# Designing a minibinder against an SCP2 domain

A phenylalanine on a helix of the target offered its aromatic ring to several binder side chains at once. The target was an SCP2 sterol-binding domain-containing protein from an unclassified Phenylobacterium, possibly just one domain of it, and the binder had 70 residues.

Target sequence: MKTTSSGDSAIFTEPTKWASMRGHAPGLEDIVGRLRLQVAGVDAGVLKVESGAVEILPEGDASALMAVDSQATLLSVLGGDTHPFVAFLQGRLRLEGDRALALRIGFGLQAGSPWSGLTPGS

Starting binder: RRRLRRAHRILRHRRFIGGLEIEAEVYFDKDGNVIDFRWLNPENARRLTGENLEQYMDDLRADVKEFLAQ

In silico complex, binder last:
Amino acid sequence: MKTTSSGDSAIFTEPTKWASMRGHAPGLEDIVGRLRLQVAGVDAGVLKVESGAVEILPEGDASALMAVDSQATLLSVLGGDTHPFVAFLQGRLRLEGDRALALRIGFGLQAGSPWSGLTPGS
Amino acid sequence: RRRLRRAHRILRHRRFIGGLEIEAEVYFDKDGNVIDFRWLNPENARRLTGENLEQYMDDLRADVKEFLAQ
Repeated sequence: MKTTSSGDSAIFTEPTKWASMRGHAPGLEDIVGRLRLQVAGVDAGVLKVESGAVEILPEGDASALMAVDSQATLLSVLGGDTHPFVAFLQGRLRLEGDRALALRIGFGLQAGSPWSGLTPGS
Repeated sequence: RRRLRRAHRILRHRRFIGGLEIEAEVYFDKDGNVIDFRWLNPENARRLTGENLEQYMDDLRADVKEFLAQ
């Protein structure tokens, strides 16, 4: 789970991994917005949603923030394997800014995610 | 979601916020860890915004704490 010696960079320091983070999420077809992702206080990219089309960008503006304690937590929430409120109640996830947008994105991924099953070593 | 087989206790959580009836279930293992969460009326949950959402999140956290203290 730990990153390499490239410092405190988030899970998306490798360009090819960003390219693989595109897809379609059927639960997000009525959503347009961008969600900043942070792992352990370090920026991990911006999740862009355009009417079901999803993409993780290395940077950019966002109106909402989802901050999680670890890469494993982030991948589990993005993959639709862990409801964001489970992580929230466990103290492993925090939402800031447009929290409703962040929650709707996390909730919508529960209905299907192009990132299901992403883990280091999976 | 394949975690429901491990649930030991379930909290049925119901609130009326902003004219919306919100129902959810929180699932716990035998050690009291939260292991799953499910909206029972997800259409209403999607309409929680702003101040109502913050109140709901505070209420949910407090209700879970109270439930586990029993």

That phenylalanine, Phe85, shared a nonpolar patch with Val86, Phe88 and Leu89. Another target helix contributed Arg99, Ala100, Leu103, Arg104 and Phe107. All structures and effects on binding described here were computed, not measured. Each variant was compared with the reference, initially the starting binder, and its changes were carried forward only if it improved on that design.

## The binder's third strand and second helix

The variant F37N/R61L changed the binder's Phe37, a strand residue resting on the target's His83 and Phe85, and its helical Arg61, which lay against Phe88. The calculation disfavored it. Leu61 reached both Phe88 and Leu89, but Asn37 only grazed Phe85 and Val86. Losing the aromatic ring may have cost more than the leucine supplied.

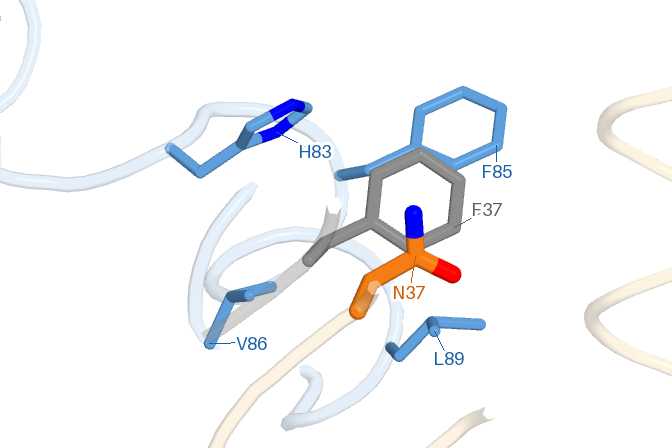
F37N near the target's His83, Phe85, Val86 and Leu89, with the old side chain gray, the new one orange and target residues blue. The close-ups each come from a single predicted structure, whose polar contacts are dashed; a bond that most other predictions lack is treated as absent in the text.

In V34G/L53I, the binder's loop residue Val34 had touched the target's Val86 and Leu89 and formed a backbone hydrogen bond to Gln90, while Leu53 had met Arg99, Ala100 and Leu103. The pair was predicted to be severely damaging, and the binder could not be placed reliably. Glycine removes a side chain and isoleucine branches close to the backbone, so either might have disturbed the fit.

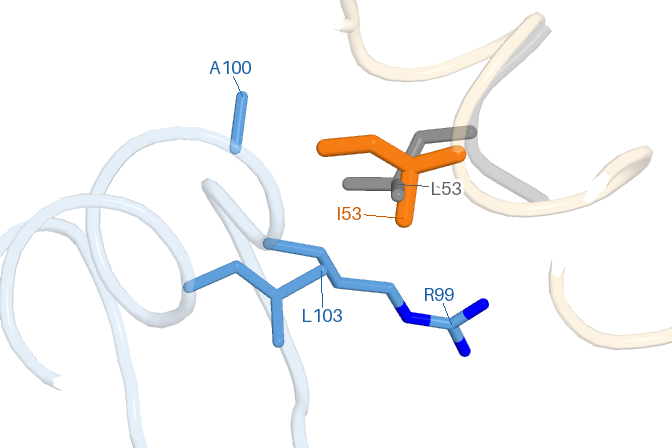
L53I beside the target's Arg99, Ala100 and Leu103.

P42R/M57E altered the binder's Pro42, which had no stable target contact, and Met57, which lay against Phe85 and Phe88. These changes were predicted to be tolerated, with no clear gain. Arg42 reached the target's Phe107, and Glu57 kept both aromatic contacts while forming a salt bridge with Arg99. The price of placing charge beside nonpolar rings may have offset the additions.

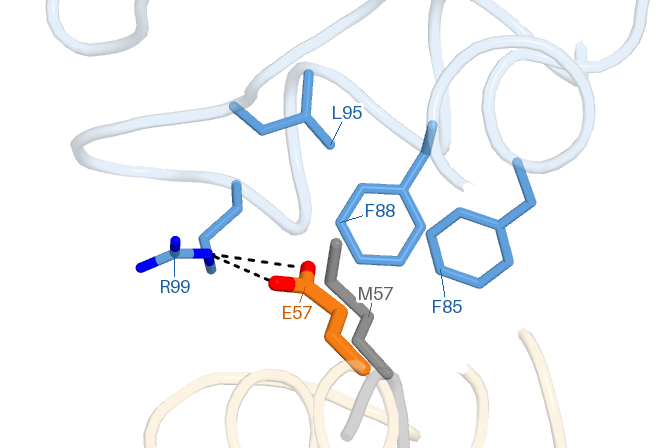
M57E among the target's Phe85, Phe88, Leu95 and Arg99.

R3K/L53K put lysines in place of the binder's Arg3, which merely brushed the target's Asp81, and Leu53, on Arg99, Ala100 and Leu103. The calculation strongly disfavored this variant. Lys3 behaved like the arginine, whereas Lys53 lost Arg99 and Leu103 and lay against Ala100 and Arg104; Met57 gained the target's Leu95. A positive charge on a nonpolar patch flanked by arginines was the likelier problem.

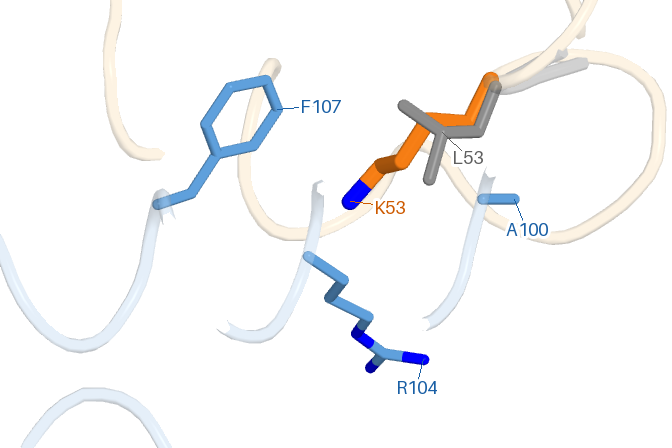
L53K with the target's Ala100, Arg104 and Phe107, the old binder superimposed on the new pose.

L48I/E54Q involved the binder's Leu48, a loop residue scarcely touching the target's Ala100, and Glu54, which leaned on Arg99 and formed a salt bridge with it. The predicted effect was neutral. Neither new residue held a steady contact, suggesting that this salt bridge contributed little, as is common for ion pairs exposed to water.

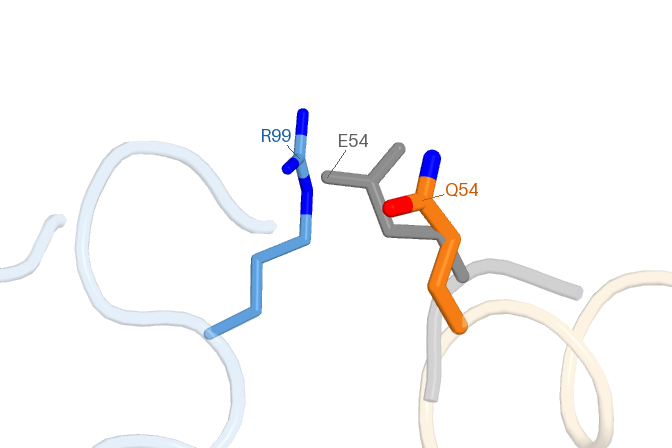
E54Q next to the target's Arg99.

F37A/E54R removed the binder's ring from the target's His83 and Phe85 and reversed the charge facing Arg99. It was predicted to be damaging. Ala37 only skimmed Val86, and Arg54 found no lasting partner. Although Met57 gained Arg99, Val34 lost Val86, Val64 lost Leu89, and Trp39 lost its hydrogen bond to His83. The missing ring may have loosened neighboring contacts, though charge repulsion could also have contributed.

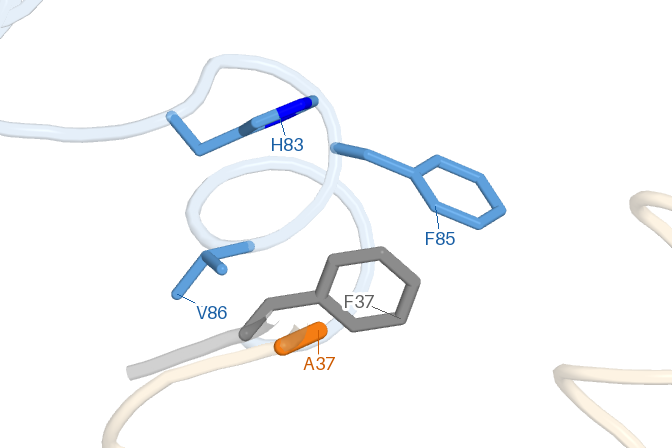
F37A with the target's His83, Phe85 and Val86.

F37S/R61L again replaced the binder residues covering the target's His83, Phe85 and Phe88. This variant was heavily disfavored by the calculation, and the binder shifted. Ser37 hardly reached Val86, Leu61 met only Phe88, and Trp39 lost Phe107 and its hydrogen bond to His83. Since F37N/R61L differed only at position 37, serine appeared to be a poorer substitute than asparagine, perhaps because it filled less space.

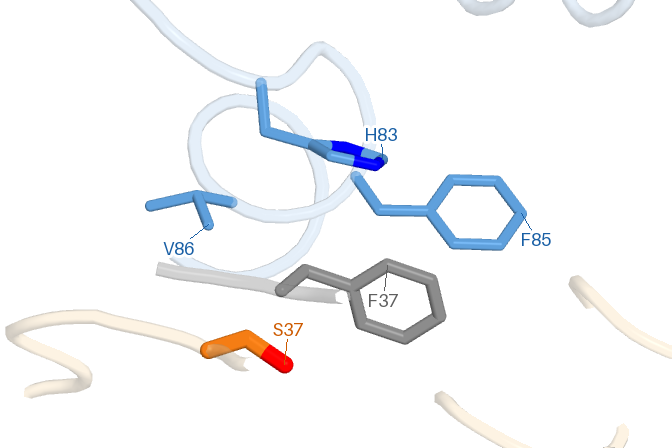
F37S facing the target's His83, Phe85 and Val86.

## Around the target's Phe85, Phe88 and Leu89

Y56L/R61W changed two residues of the binder's second helix: Tyr56, against the target's Phe85, and Arg61, against Phe88. The combination was predicted to be advantageous and became the reference. Trp61 spanned Phe88 and Leu89, while Leu56 made only slight contact with Phe85. Elsewhere, Leu53 gained Phe107, Trp39 lost its hydrogen bond to His83, and Glu54 traded its salt bridge for a hydrogen bond to the Arg99 backbone, approaching the like-charged Asp98. The broad indole ring plausibly drove the gain, but it was not tested alone.

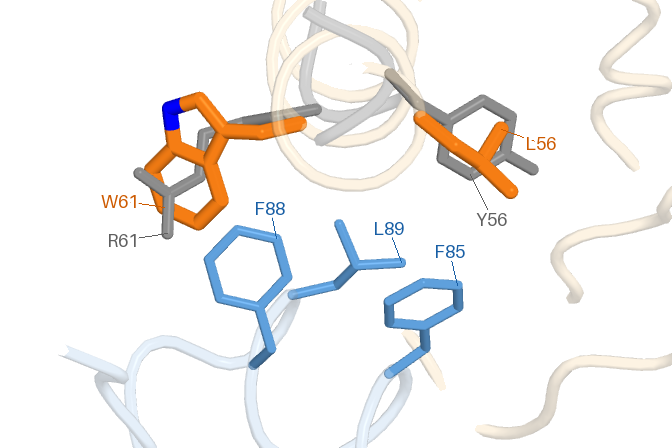
R61W and Y56L against the target's Phe85, Phe88 and Leu89.

V26A/L53Y shortened the binder's Val26, a strand residue touching the target's Leu89, and enlarged Leu53, now nestled among Ala100, Leu103, Arg104 and Phe107. The calculation disfavored it by a wide margin and gave no trustworthy arrangement of the complex. Tyrosine may have been too bulky, or alanine may have left a gap.

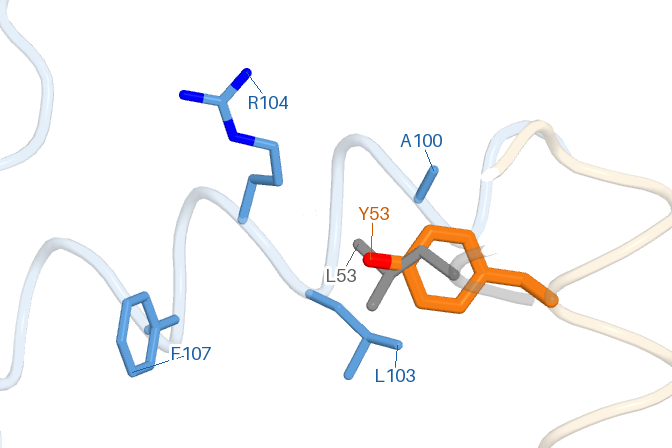
L53Y among the target's Ala100, Leu103, Arg104 and Phe107.

L56Y/M57A restored tyrosine where the binder's Leu56 grazed the target's Phe85, and trimmed Met57, which by then reached Phe85, Phe88, Leu95 and Leu103. The calculation favored this variant, making it the new reference. Tyr56 regained its contact with Phe85, and Ala57 still touched Phe85 and Phe88. The returning ring may have helped, as may alanine's compactness and preference for helices; their shares could not be separated.

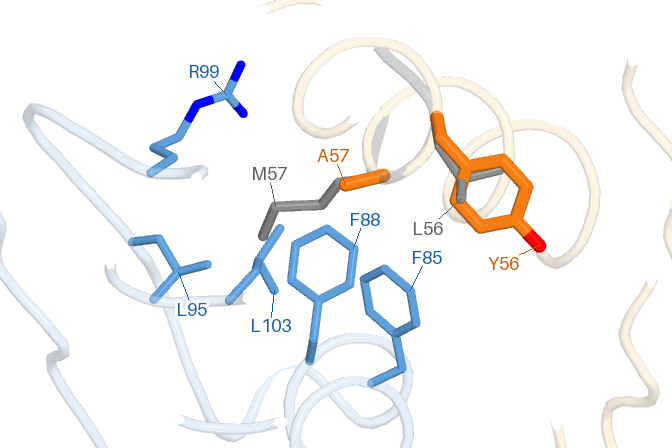
M57A and L56Y with the target's Phe85, Phe88, Leu95, Arg99 and Leu103.

## The edges near the target's Arg99, Phe107 and Gln90

E54L/D58E changed two acidic binder residues. Glu54, although close to the target's Asp98, lay against Arg99 and Ala100 and hydrogen-bonded to their backbone, and Asp58 formed a salt bridge with Arg99. The changes were predicted to be highly damaging. Leu54 kept the surface contacts without the hydrogen bonds, Glu58 scarcely met Arg99, and Val26 lost Leu89. Backbone amides at the start of a helix welcome a hydrogen-bond acceptor, so these polar contacts probably outweighed any repulsion from Asp98.

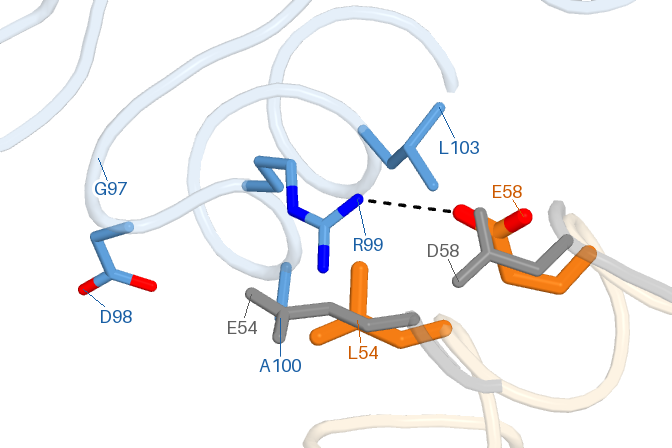
E54L and D58E near the target's Gly97, Asp98, Arg99, Ala100 and Leu103.

W39F/R46K concerned the binder's Trp39, lying against the target's Phe85 and Phe107, and Arg46, at the fringe of Arg104. Both together were predicted to be tolerated, leaving the reference in place. Phe39 kept the same partners and Lys46 remained peripheral, so a smaller aromatic ring seemed sufficient at position 39.

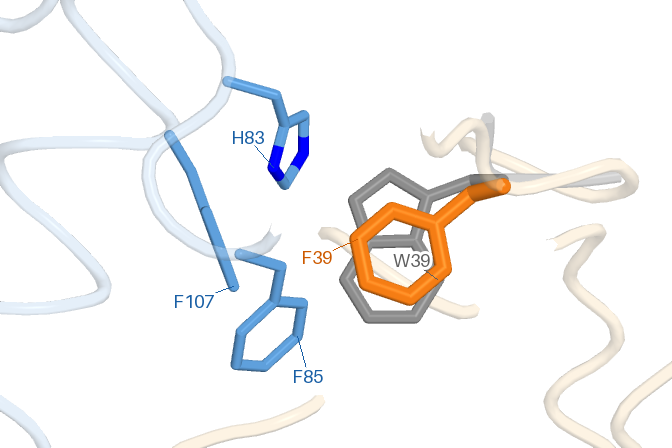
W39F beside the target's His83, Phe85 and Phe107.

V34M/Y56V lengthened the binder's Val34, next to the target's Val86, Leu89 and Gln90, and removed the Tyr56 ring from Phe85. A large loss was predicted, with no dependable model of the complex. Methionine might have crowded the loop, and valine, which suits helices poorly, might have unsettled position 56, where leucine had been accommodated.

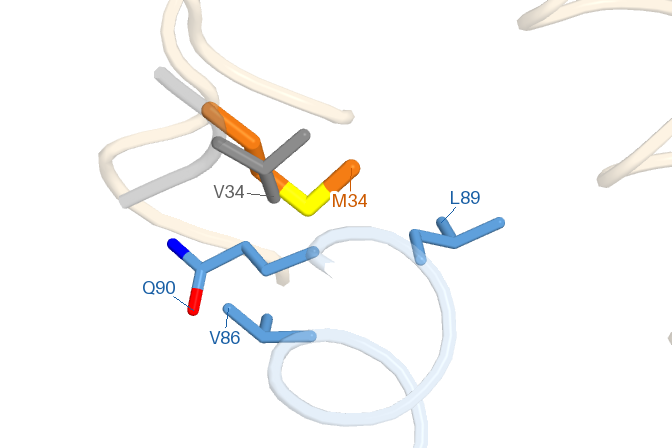
V34M with the target's Val86, Leu89 and Gln90.

F37M/E54V replaced the binder's ring on the target's His83 and Phe85, along with the glutamate bonded to the backbone of Arg99 and Ala100. The calculation came out strongly against it. Met37 retained only Phe85, and Val54 touched Arg99 and Ala100 without hydrogen bonding. Trp39 picked up His83, but Leu53 lost Ala100. Nonpolar character alone apparently could not replace both a flat ring and an acceptor.

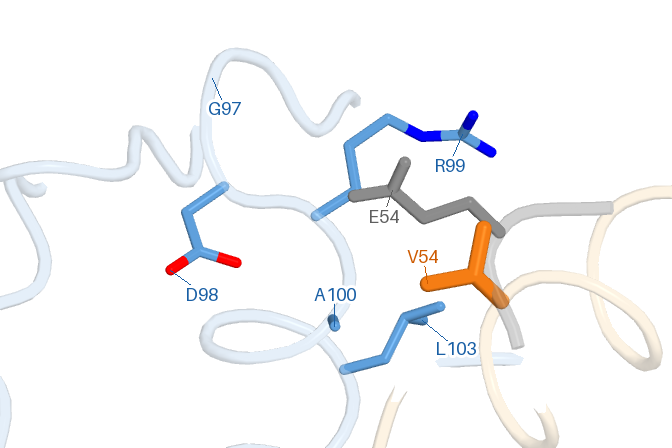
E54V near the target's Gly97, Asp98, Arg99, Ala100 and Leu103.

## Along the face of the binder's second helix

E54Q/L60Y changed the binder's Glu54, at the target's Arg99 and Ala100 backbone, and Leu60, which sat against Phe85 and Leu89. This variant was predicted to be very damaging, and its position on the target was uncertain. Crowding by Tyr60 was a reasonable suspect, since glutamine had been tolerated earlier. That test, however, preceded Glu54's backbone hydrogen bonds, so it did not clear Gln54.

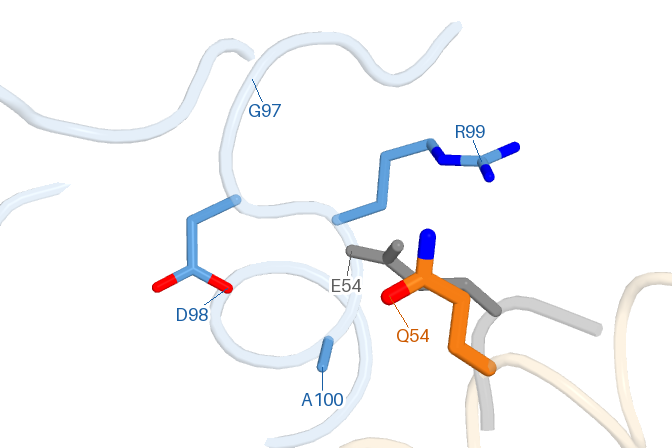
E54Q beside the target's Gly97, Asp98, Arg99 and Ala100.

L53F/L60Y put rings in place of the binder's Leu53, among the target's Ala100, Leu103, Arg104 and Phe107, and Leu60, on Phe85 and Leu89. It was sharply disfavored by the calculation, which produced no credible placement. With no reliable contacts to inspect, overfilling of these spaces remained a guess.

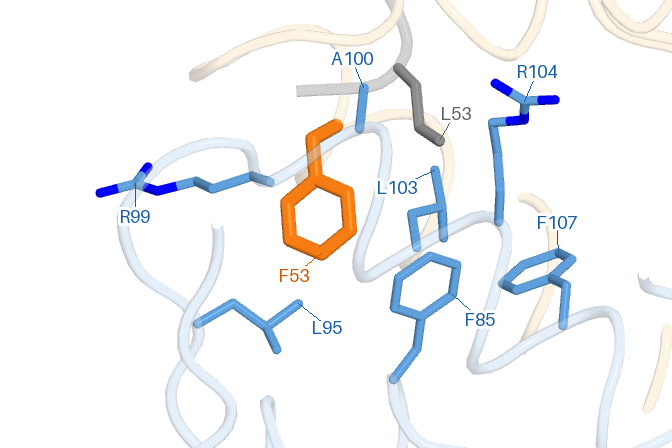
L53F amid the target's Phe85, Leu95, Arg99, Ala100, Leu103, Arg104 and Phe107.

## What the site asked of a binder

The best design was the reference established by L56Y/M57A. Because Tyr56 had returned, it differed from the start only by M57A/R61W, yet it was predicted to bind far better, with a confidently modelled interface.

Final binder: RRRLRRAHRILRHRRFIGGLEIEAEVYFDKDGNVIDFRWLNPENARRLTGENLEQYADDLWADVKEFLAQ

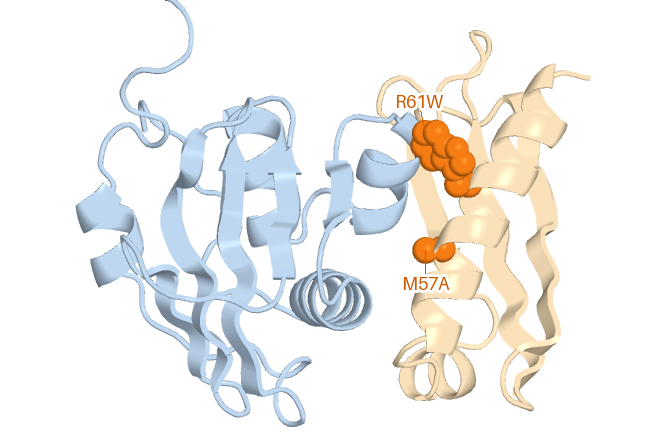
The final complex, with the target pale blue, the binder pale orange and side chains that differ from the start as orange spheres.

The predictions favored close nonpolar coverage of the target's Phe85, Phe88 and Leu89. On the binder, this meant phenylalanine at 37, tryptophan or phenylalanine at 39, tyrosine at 56 with alanine at 57, and tryptophan at 61, which also reached the target's Gly91. Valines at 26, 34 and 64 and leucine at 60 surrounded Leu89, with the Val34 backbone bonded to Gln90.

At the target's other helix, the predictions favored the binder's Leu53 against Ala100, Leu103 and Phe107, Glu54 accepting backbone hydrogen bonds, and Asp58 paired with Arg99. The backbones of binder residues Ala45 and Leu48 also hydrogen-bonded to the target's Arg104.

Because changes came in pairs, the warnings applied to single positions only by inference. The calculations argued against giving up the binder's ring at 37, placing branched isoleucine, a positive charge or a ring at 53, and putting tyrosine at 60. They likewise discouraged glycine or methionine at 34, and a nonpolar residue at 54 once its glutamate had engaged the target's backbone.